Residue replacements in a nanobody directed at an NlpC/P60 protein

The target is an NlpC/P60 domain-containing protein from Gammaproteobacteria.

Target sequence: MTRQILCALALLTLAGCASTGGSLQKPTPVTSRGDAVDLTERQTVHSILMDQYAKWKGTPHRMGGMSQNGVDCSGLVHRTFLARLGHDIPRTTRRQATVGRTISRDQLRPGDLVFFKTGYKTRHVGIYTGDQQFFHVSSSQGVSLSNLNNRYWASNYWHSRRLSGD

Starting nanobody, numbered sequentially along the chain: EVQLQESGGGLVQAGGSLRLSCAASGRTSSIVAMGWFRQAPGKEREFVAEIDLIGGSTYYADSVKGRFTISRDNAKNTVYLQMNSLKPEDTAVYYCAALLLYKSGYQYWGQGTQVTVSS

Computed backbone of the complex, before any changes:
Amino acid sequence: MTRQILCALALLTLAGCASTGGSLQKPTPVTSRGDAVDLTERQTVHSILMDQYAKWKGTPHRMGGMSQNGVDCSGLVHRTFLARLGHDIPRTTRRQATVGRTISRDQLRPGDLVFFKTGYKTRHVGIYTGDQQFFHVSSSQGVSLSNLNNRYWASNYWHSRRLSGD
Amino acid sequence: EVQLQESGGGLVQAGGSLRLSCAASGRTSSIVAMGWFRQAPGKEREFVAEIDLIGGSTYYADSVKGRFTISRDNAKNTVYLQMNSLKPEDTAVYYCAALLLYKSGYQYWGQGTQVTVSS
Repeated sequence: MTRQILCALALLTLAGCASTGGSLQKPTPVTSRGDAVDLTERQTVHSILMDQYAKWKGTPHRMGGMSQNGVDCSGLVHRTFLARLGHDIPRTTRRQATVGRTISRDQLRPGDLVFFKTGYKTRHVGIYTGDQQFFHVSSSQGVSLSNLNNRYWASNYWHSRRLSGD
Repeated sequence: EVQLQESGGGLVQAGGSLRLSCAASGRTSSIVAMGWFRQAPGKEREFVAEIDLIGGSTYYADSVKGRFTISRDNAKNTVYLQMNSLKPEDTAVYYCAALLLYKSGYQYWGQGTQVTVSS
């Protein structure tokens, strides 16, 4: 499942990545506070992400949004990493797709970013929380928790990134 | 706790400019971003601009890009919103807000400052 999706998304990302240059560029740097949450602490990161989801659940989708009045997919990722975790991740999906390093789907841990191609020129991002789940902003349901094994998300999966280098 | 005080609002003709200021006081070391929101009568509060105090990046709502600039002084306790080419639809109460480390969203809000743009 994961390897088939990655192979299919790799073919799609070659066509899509030409516009971003992600495969040929140095990773986008991320600045962090000295007291930022250690992203290798899996249980801590999971608990923080689940609490953020619980507090933001149902927040409506709004292009360019940055608050609980409305938020878009990359805005939620940026808000969560900056505030909850102390990592100043880029604002846009395009730039978020080039942070850190590529992680295979079978190596995901809480805090890894998962990316999807969800339509013509449309890219989507969420935060992996563990147990095949990711936290994101659905255009129809707002801030939601969804499963990577769901047919729609599995078929649209693109790639994943890990911010910290361990 | 953090206290936020806005200033610089007022009445201005369309095409004019205003500069809003927001001074933060109290336990400011945990602030990771500061932002501006606005609320027109009968509307929900909407995002305007944010400056991240970790990396210094700035973000804007589409409706204000190219016209508004958020900045901070070197002390990191005051942020500014320079508003140029003002339009009647920019009329609103403008709120400063602070985003704190380990918190889920903006935790502290100012009392707001009125900006009125006459046609």

All structures and effects described here come from computation, and none has been measured experimentally.

The first mutant carries Y102I in CDR3 and is expected to be a weaker binder than the reference, meaning the best design so far, here the starting nanobody. The tyrosine rests against target V37 and hydrogen-bonds to the backbone of target D35, while its own backbone bonds to target A83 and R84. A branched isoleucine may fit this site poorly, although the mutant cannot be placed reliably enough to confirm this.

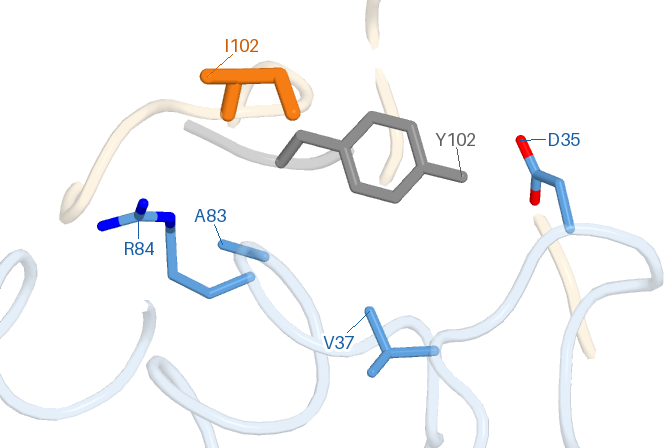
Y102I, with the old side chain in gray, the new one in orange, and target D35, V37, A83 and R84 in blue. Dashes in these pictures mark polar contacts in a single prediction; the text counts only contacts that most of the models share.

With G55Y in CDR2 and L100Q in CDR3, the modelled interface deteriorates. In the reference, the backbone of G55 hydrogen-bonds to target D88, and L100 only grazes target A83. The mutant's position on the target is uncertain, and neither replacement can be blamed alone.

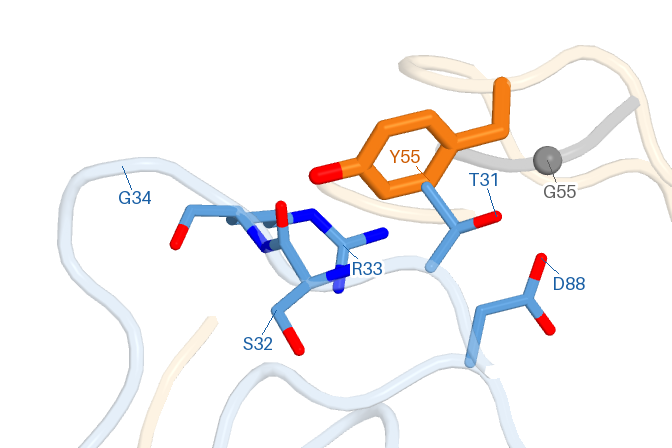
G55Y beside target T31, S32, R33, G34 and D88.

L101S, in CDR3, is predicted to give a weaker binder. The leucine lies against target R33, whose long side chain offers some nonpolar surface. A small, polar serine probably cannot cover that surface, though no dependable model of the complex emerges.

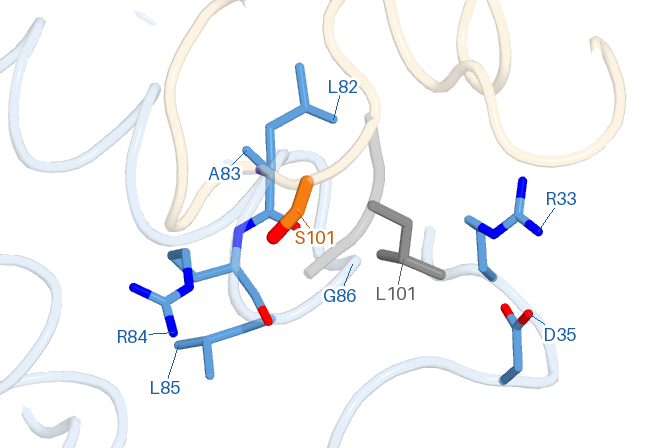
L101S laid onto the reference pose, near target R33, D35 and L82 to G86.

Combining I54T in CDR2 with L101M makes the modelled interface deteriorate. Binder I54 nestles among target T31, S32, R33, L82, G86 and D88, a site that threonine would presumably fill less well. Methionine also changes the side chain next to target R33, and the new contacts of both remain unresolved.

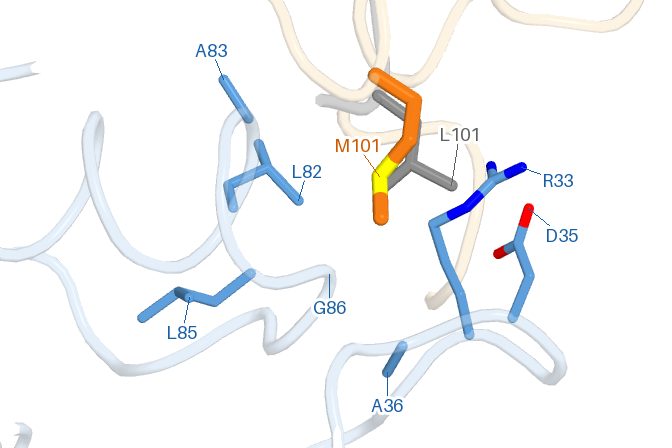
L101M with target R33, D35, L82 and L85 among its neighbours.

The mutant bearing I54N and Y102D is expected to be a weaker binder. Polar side chains take the place of both the isoleucine against target L82 and the ring against target V37. Lost hydrophobic contact is a plausible cause, but the predicted arrangement is too uncertain to show it.

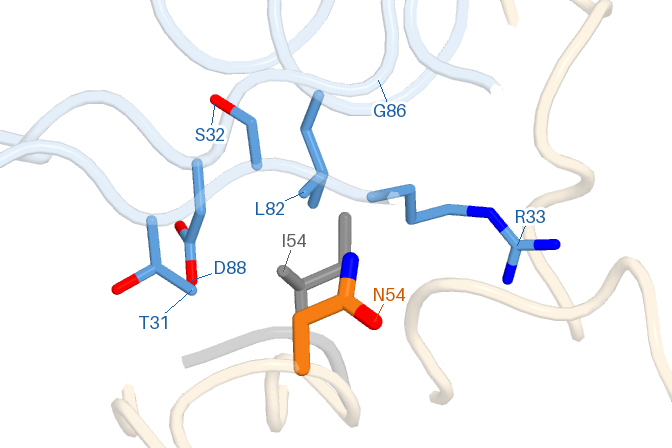
I54N superimposed on the reference pose, amid target T31, S32, R33, L82, G86 and D88.

When G55L is paired with L100W, the modelled interface deteriorates. Both add bulk, one beside target D88 and the other near target A83. Crowding is possible at either site, although there is no trustworthy placement of the mutant to inspect.

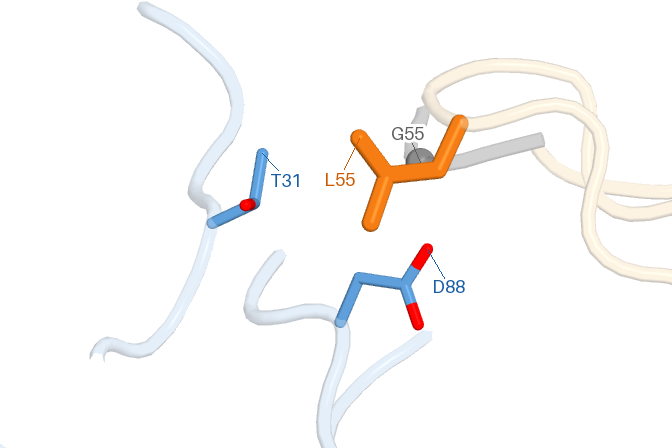
G55L next to target T31 and D88.

G55S together with Q107E in CDR3 is expected to make a much stronger binder. Serine keeps the backbone hydrogen bond to target D88, adds one from its hydroxyl and sits against that residue, while binder Y59 loses its packing against target H78. Binder position 107 makes no persistent contact before or after. A small donor beside a carboxylate is thus the likelier explanation, though neither replacement is tested alone. Both are carried into the new reference.

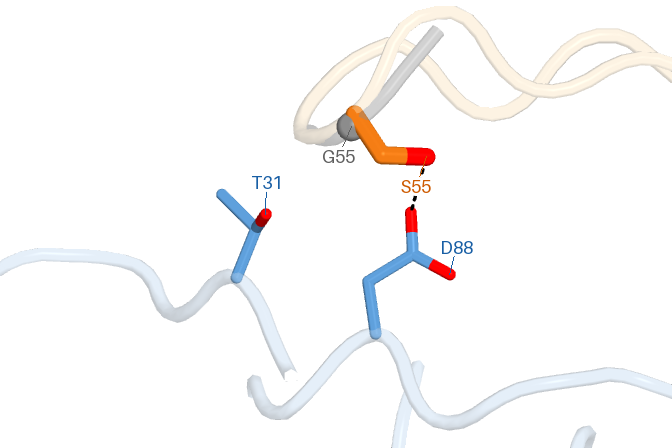
G55S next to target T31 and D88.

With D52S in CDR2, the modelled interface improves. The aspartate hydrogen-bonds to target H78 and touches target L82, but it also holds a negative charge close to target D88. Serine hydrogen-bonds to D88 instead, apparently turning a repulsion into an attraction. Target H78 now bonds to binder E50 and regains its contact with binder Y59. These gains seem to outweigh looser contact between binder L101 and target R33, and the loss of the backbone bond and packing between binder S55 and target D88. This mutant becomes the reference.

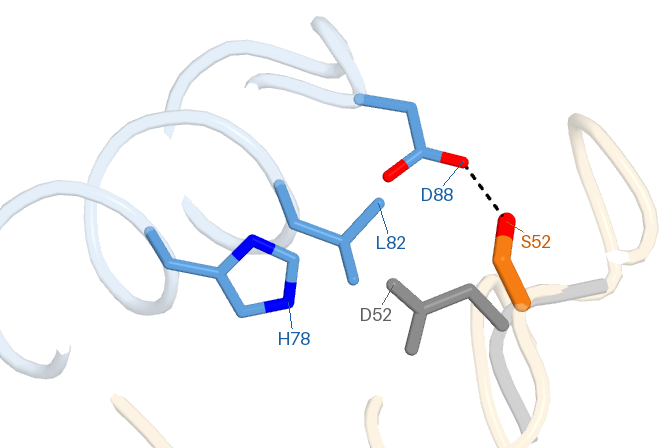
D52S among target H78, L82 and D88.

A weaker binder is predicted when V32G in CDR1 accompanies Y59N in CDR2. Valine contacts target R33 and L82, whereas glycine scarcely reaches L82. Asparagine keeps the tyrosine's contact with target R91 but not with target H78, and the hydrogen bonds from binder S29 to target R33 and from binder E50 to H78 disappear. Despite some new CDR3 contacts, the smaller side chains probably leave the target helix less well covered.

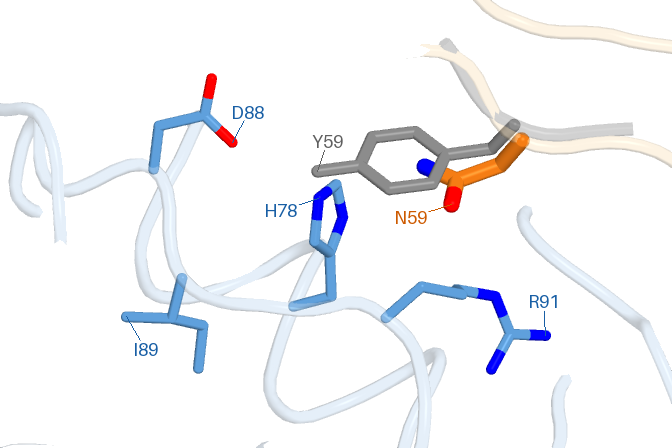
Y59N with target H78, D88, I89 and R91.

Under S52G and the CDR3 replacement G105R, the modelled interface deteriorates sharply. Glycine at 52 gives up the hydrogen bond to target D88. At 105, a glycine that brushes target W56 and R79 becomes an arginine lying against target Q68. Some contacts form elsewhere, but binder F37, L99 and S104 lose links to target S67, L82 and Q52, respectively. This suggests a shift across the interface, to which either replacement could contribute.

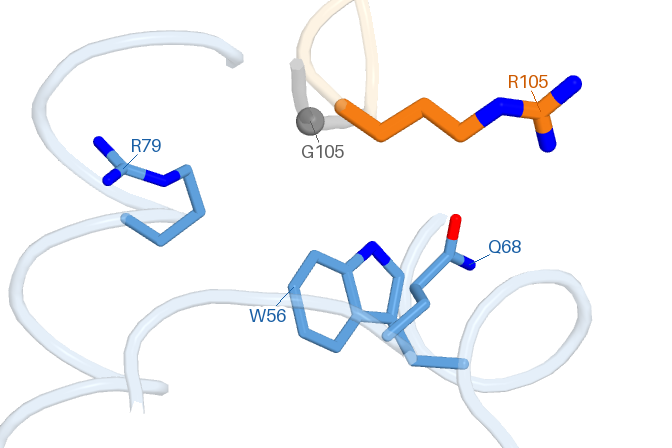
G105R near target W56, Q68 and R79.

L101Y with Y102Q leaves the modelled interface about as good as before. Where leucine makes only glancing contacts, tyrosine lies against target R33, D35, L85 and G86 and hydrogen-bonds to the backbone of target D35 and V37. Glutamine at 102 retains the backbone bond to target A83 but loses the bonds to target D35 and R84, and binder S29 releases target R33. Gains and losses may cancel, and the reference is retained.

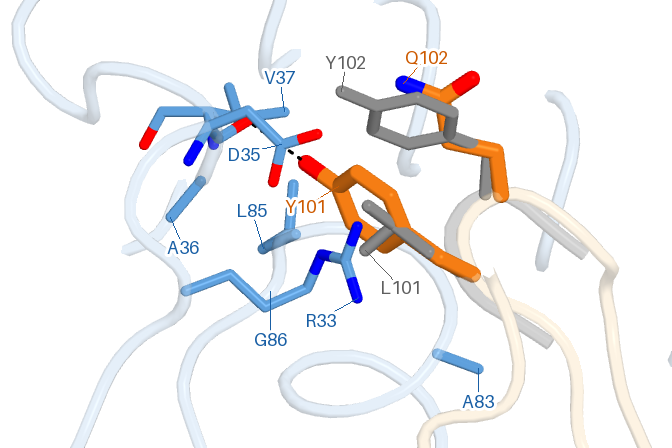
L101Y and Y102Q with target residues including R33, D35, V37 and A83.

The mutant with S29P in CDR1 and L99F in CDR3 is expected to be a far weaker binder. Proline preserves the backbone bond to target R33. Leucine at 99 spans target R79, L82 and A83, but phenylalanine contacts only R79. Binder Y102 also loses its bond to target D35, and binder S104 its bonds to target Q52 and W56. The larger ring may displace CDR3 from the helix, although an effect of the proline cannot be excluded.

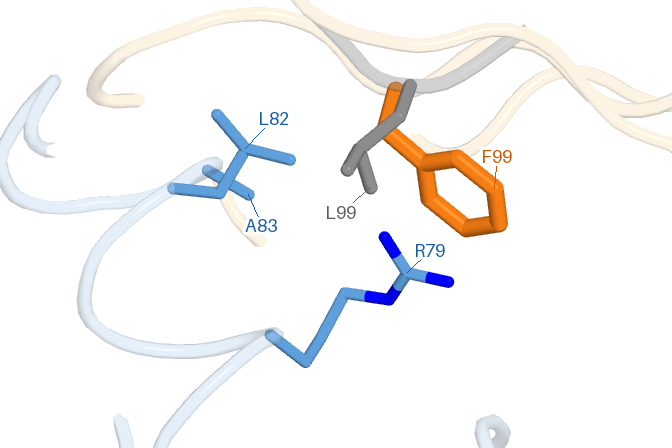
L99F beside target R79, L82 and A83.

L100D alone causes the modelled interface to deteriorate. Both residues merely skim target A83, and binder L101 gains contact with target R33, so the contacts do not explain the result. The leucine might support the shape of CDR3, which would also fit the two earlier mutants that replace it.

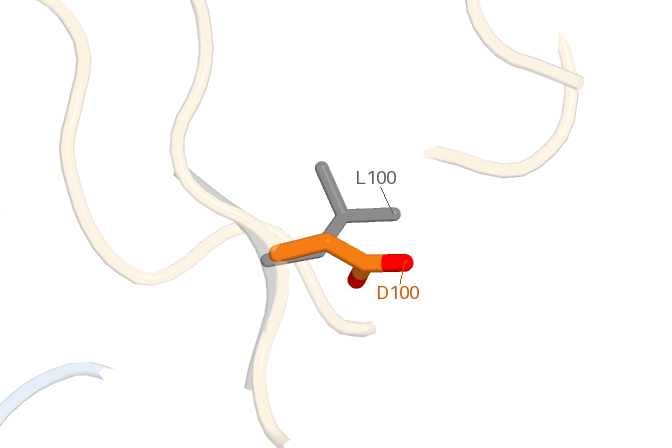
L100D, with no target residue close enough to be drawn.

Predicted binding is essentially unchanged by G105S. Serine settles against target W56, which glycine hardly reaches, and backbone hydrogen bonds appear from binder R45 to target N69 and from binder S55 to target D88. A small side chain seems to be tolerated here without clear benefit, and it is not carried forward.

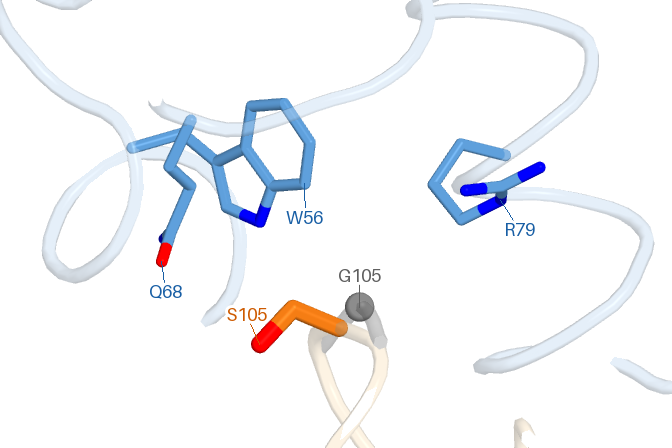
G105S near target W56, Q68 and R79.

With S30Y in CDR1 and Y102F, the modelled interface neither improves nor deteriorates appreciably. Position 30 stays at the fringe, near target R33. Phenylalanine lacks the hydroxyl that bonds to target D35 but keeps the backbone bonds to target A83 and R84. The hydroxyl therefore appears dispensable, unless S30Y compensates for it. The reference stands.

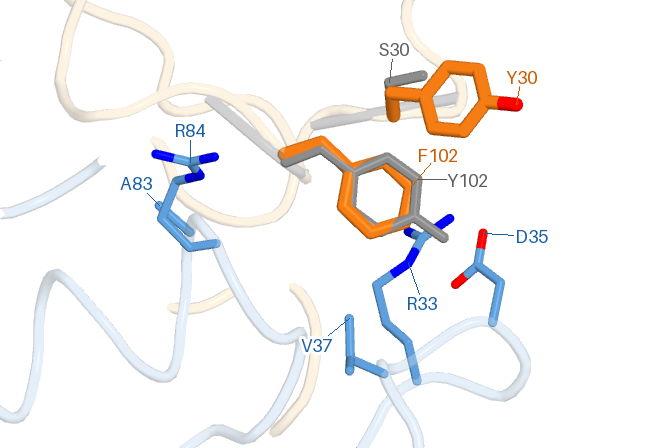
Y102F and S30Y with target R33, D35, V37, A83 and R84.

The best design overall carries D52S, G55S and Q107E. Its interface is modelled with confidence, and it is expected to be a much stronger binder than the starting nanobody.

Final sequence: EVQLQESGGGLVQAGGSLRLSCAASGRTSSIVAMGWFRQAPGKEREFVAEISLISGSTYYADSVKGRFTISRDNAKNTVYLQMNSLKPEDTAVYYCAALLLYKSGYEYWGQGTQVTVSS

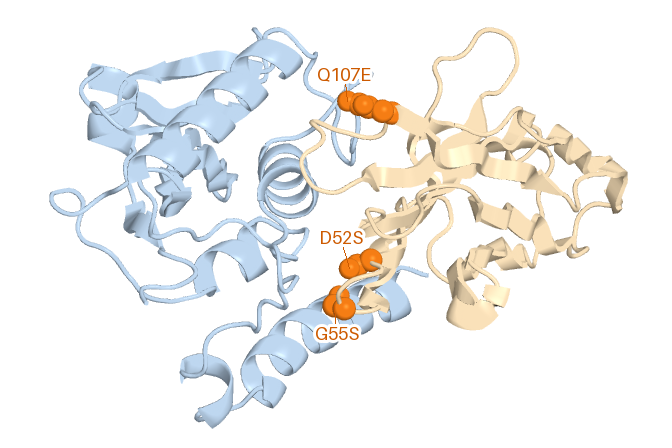
The final complex, with the target in pale blue, the binder in pale orange and the side chains that differ from the start as orange spheres.

Taken together, the predictions favor small, neutral hydrogen-bond donors at binder positions 52 and 55, both facing target D88. Around target L82 they favor the aliphatic side chains of binder V32, I54 and L99, with binder Y59 covering target H78 and R91, although these four are varied only in double mutants. Acidic residues sit opposite arginines, with binder E50 paired to target R79 and binder E44 to target R62, while framework F37 and F47 meet target S67 and M66; none of these is tested. In CDR3, the models favor leucine at 100, a large side chain at 101, an aromatic ring at 102 (or glutamine alongside Y101) and a small residue at 105, with the backbones of 102 and 104 bonded to the target's helices. They disfavor a negative charge beside target D88 and, on the less direct evidence of paired replacements, extra bulk at binder positions 55, 99 and 105 or smaller side chains at 32, 54 and 59.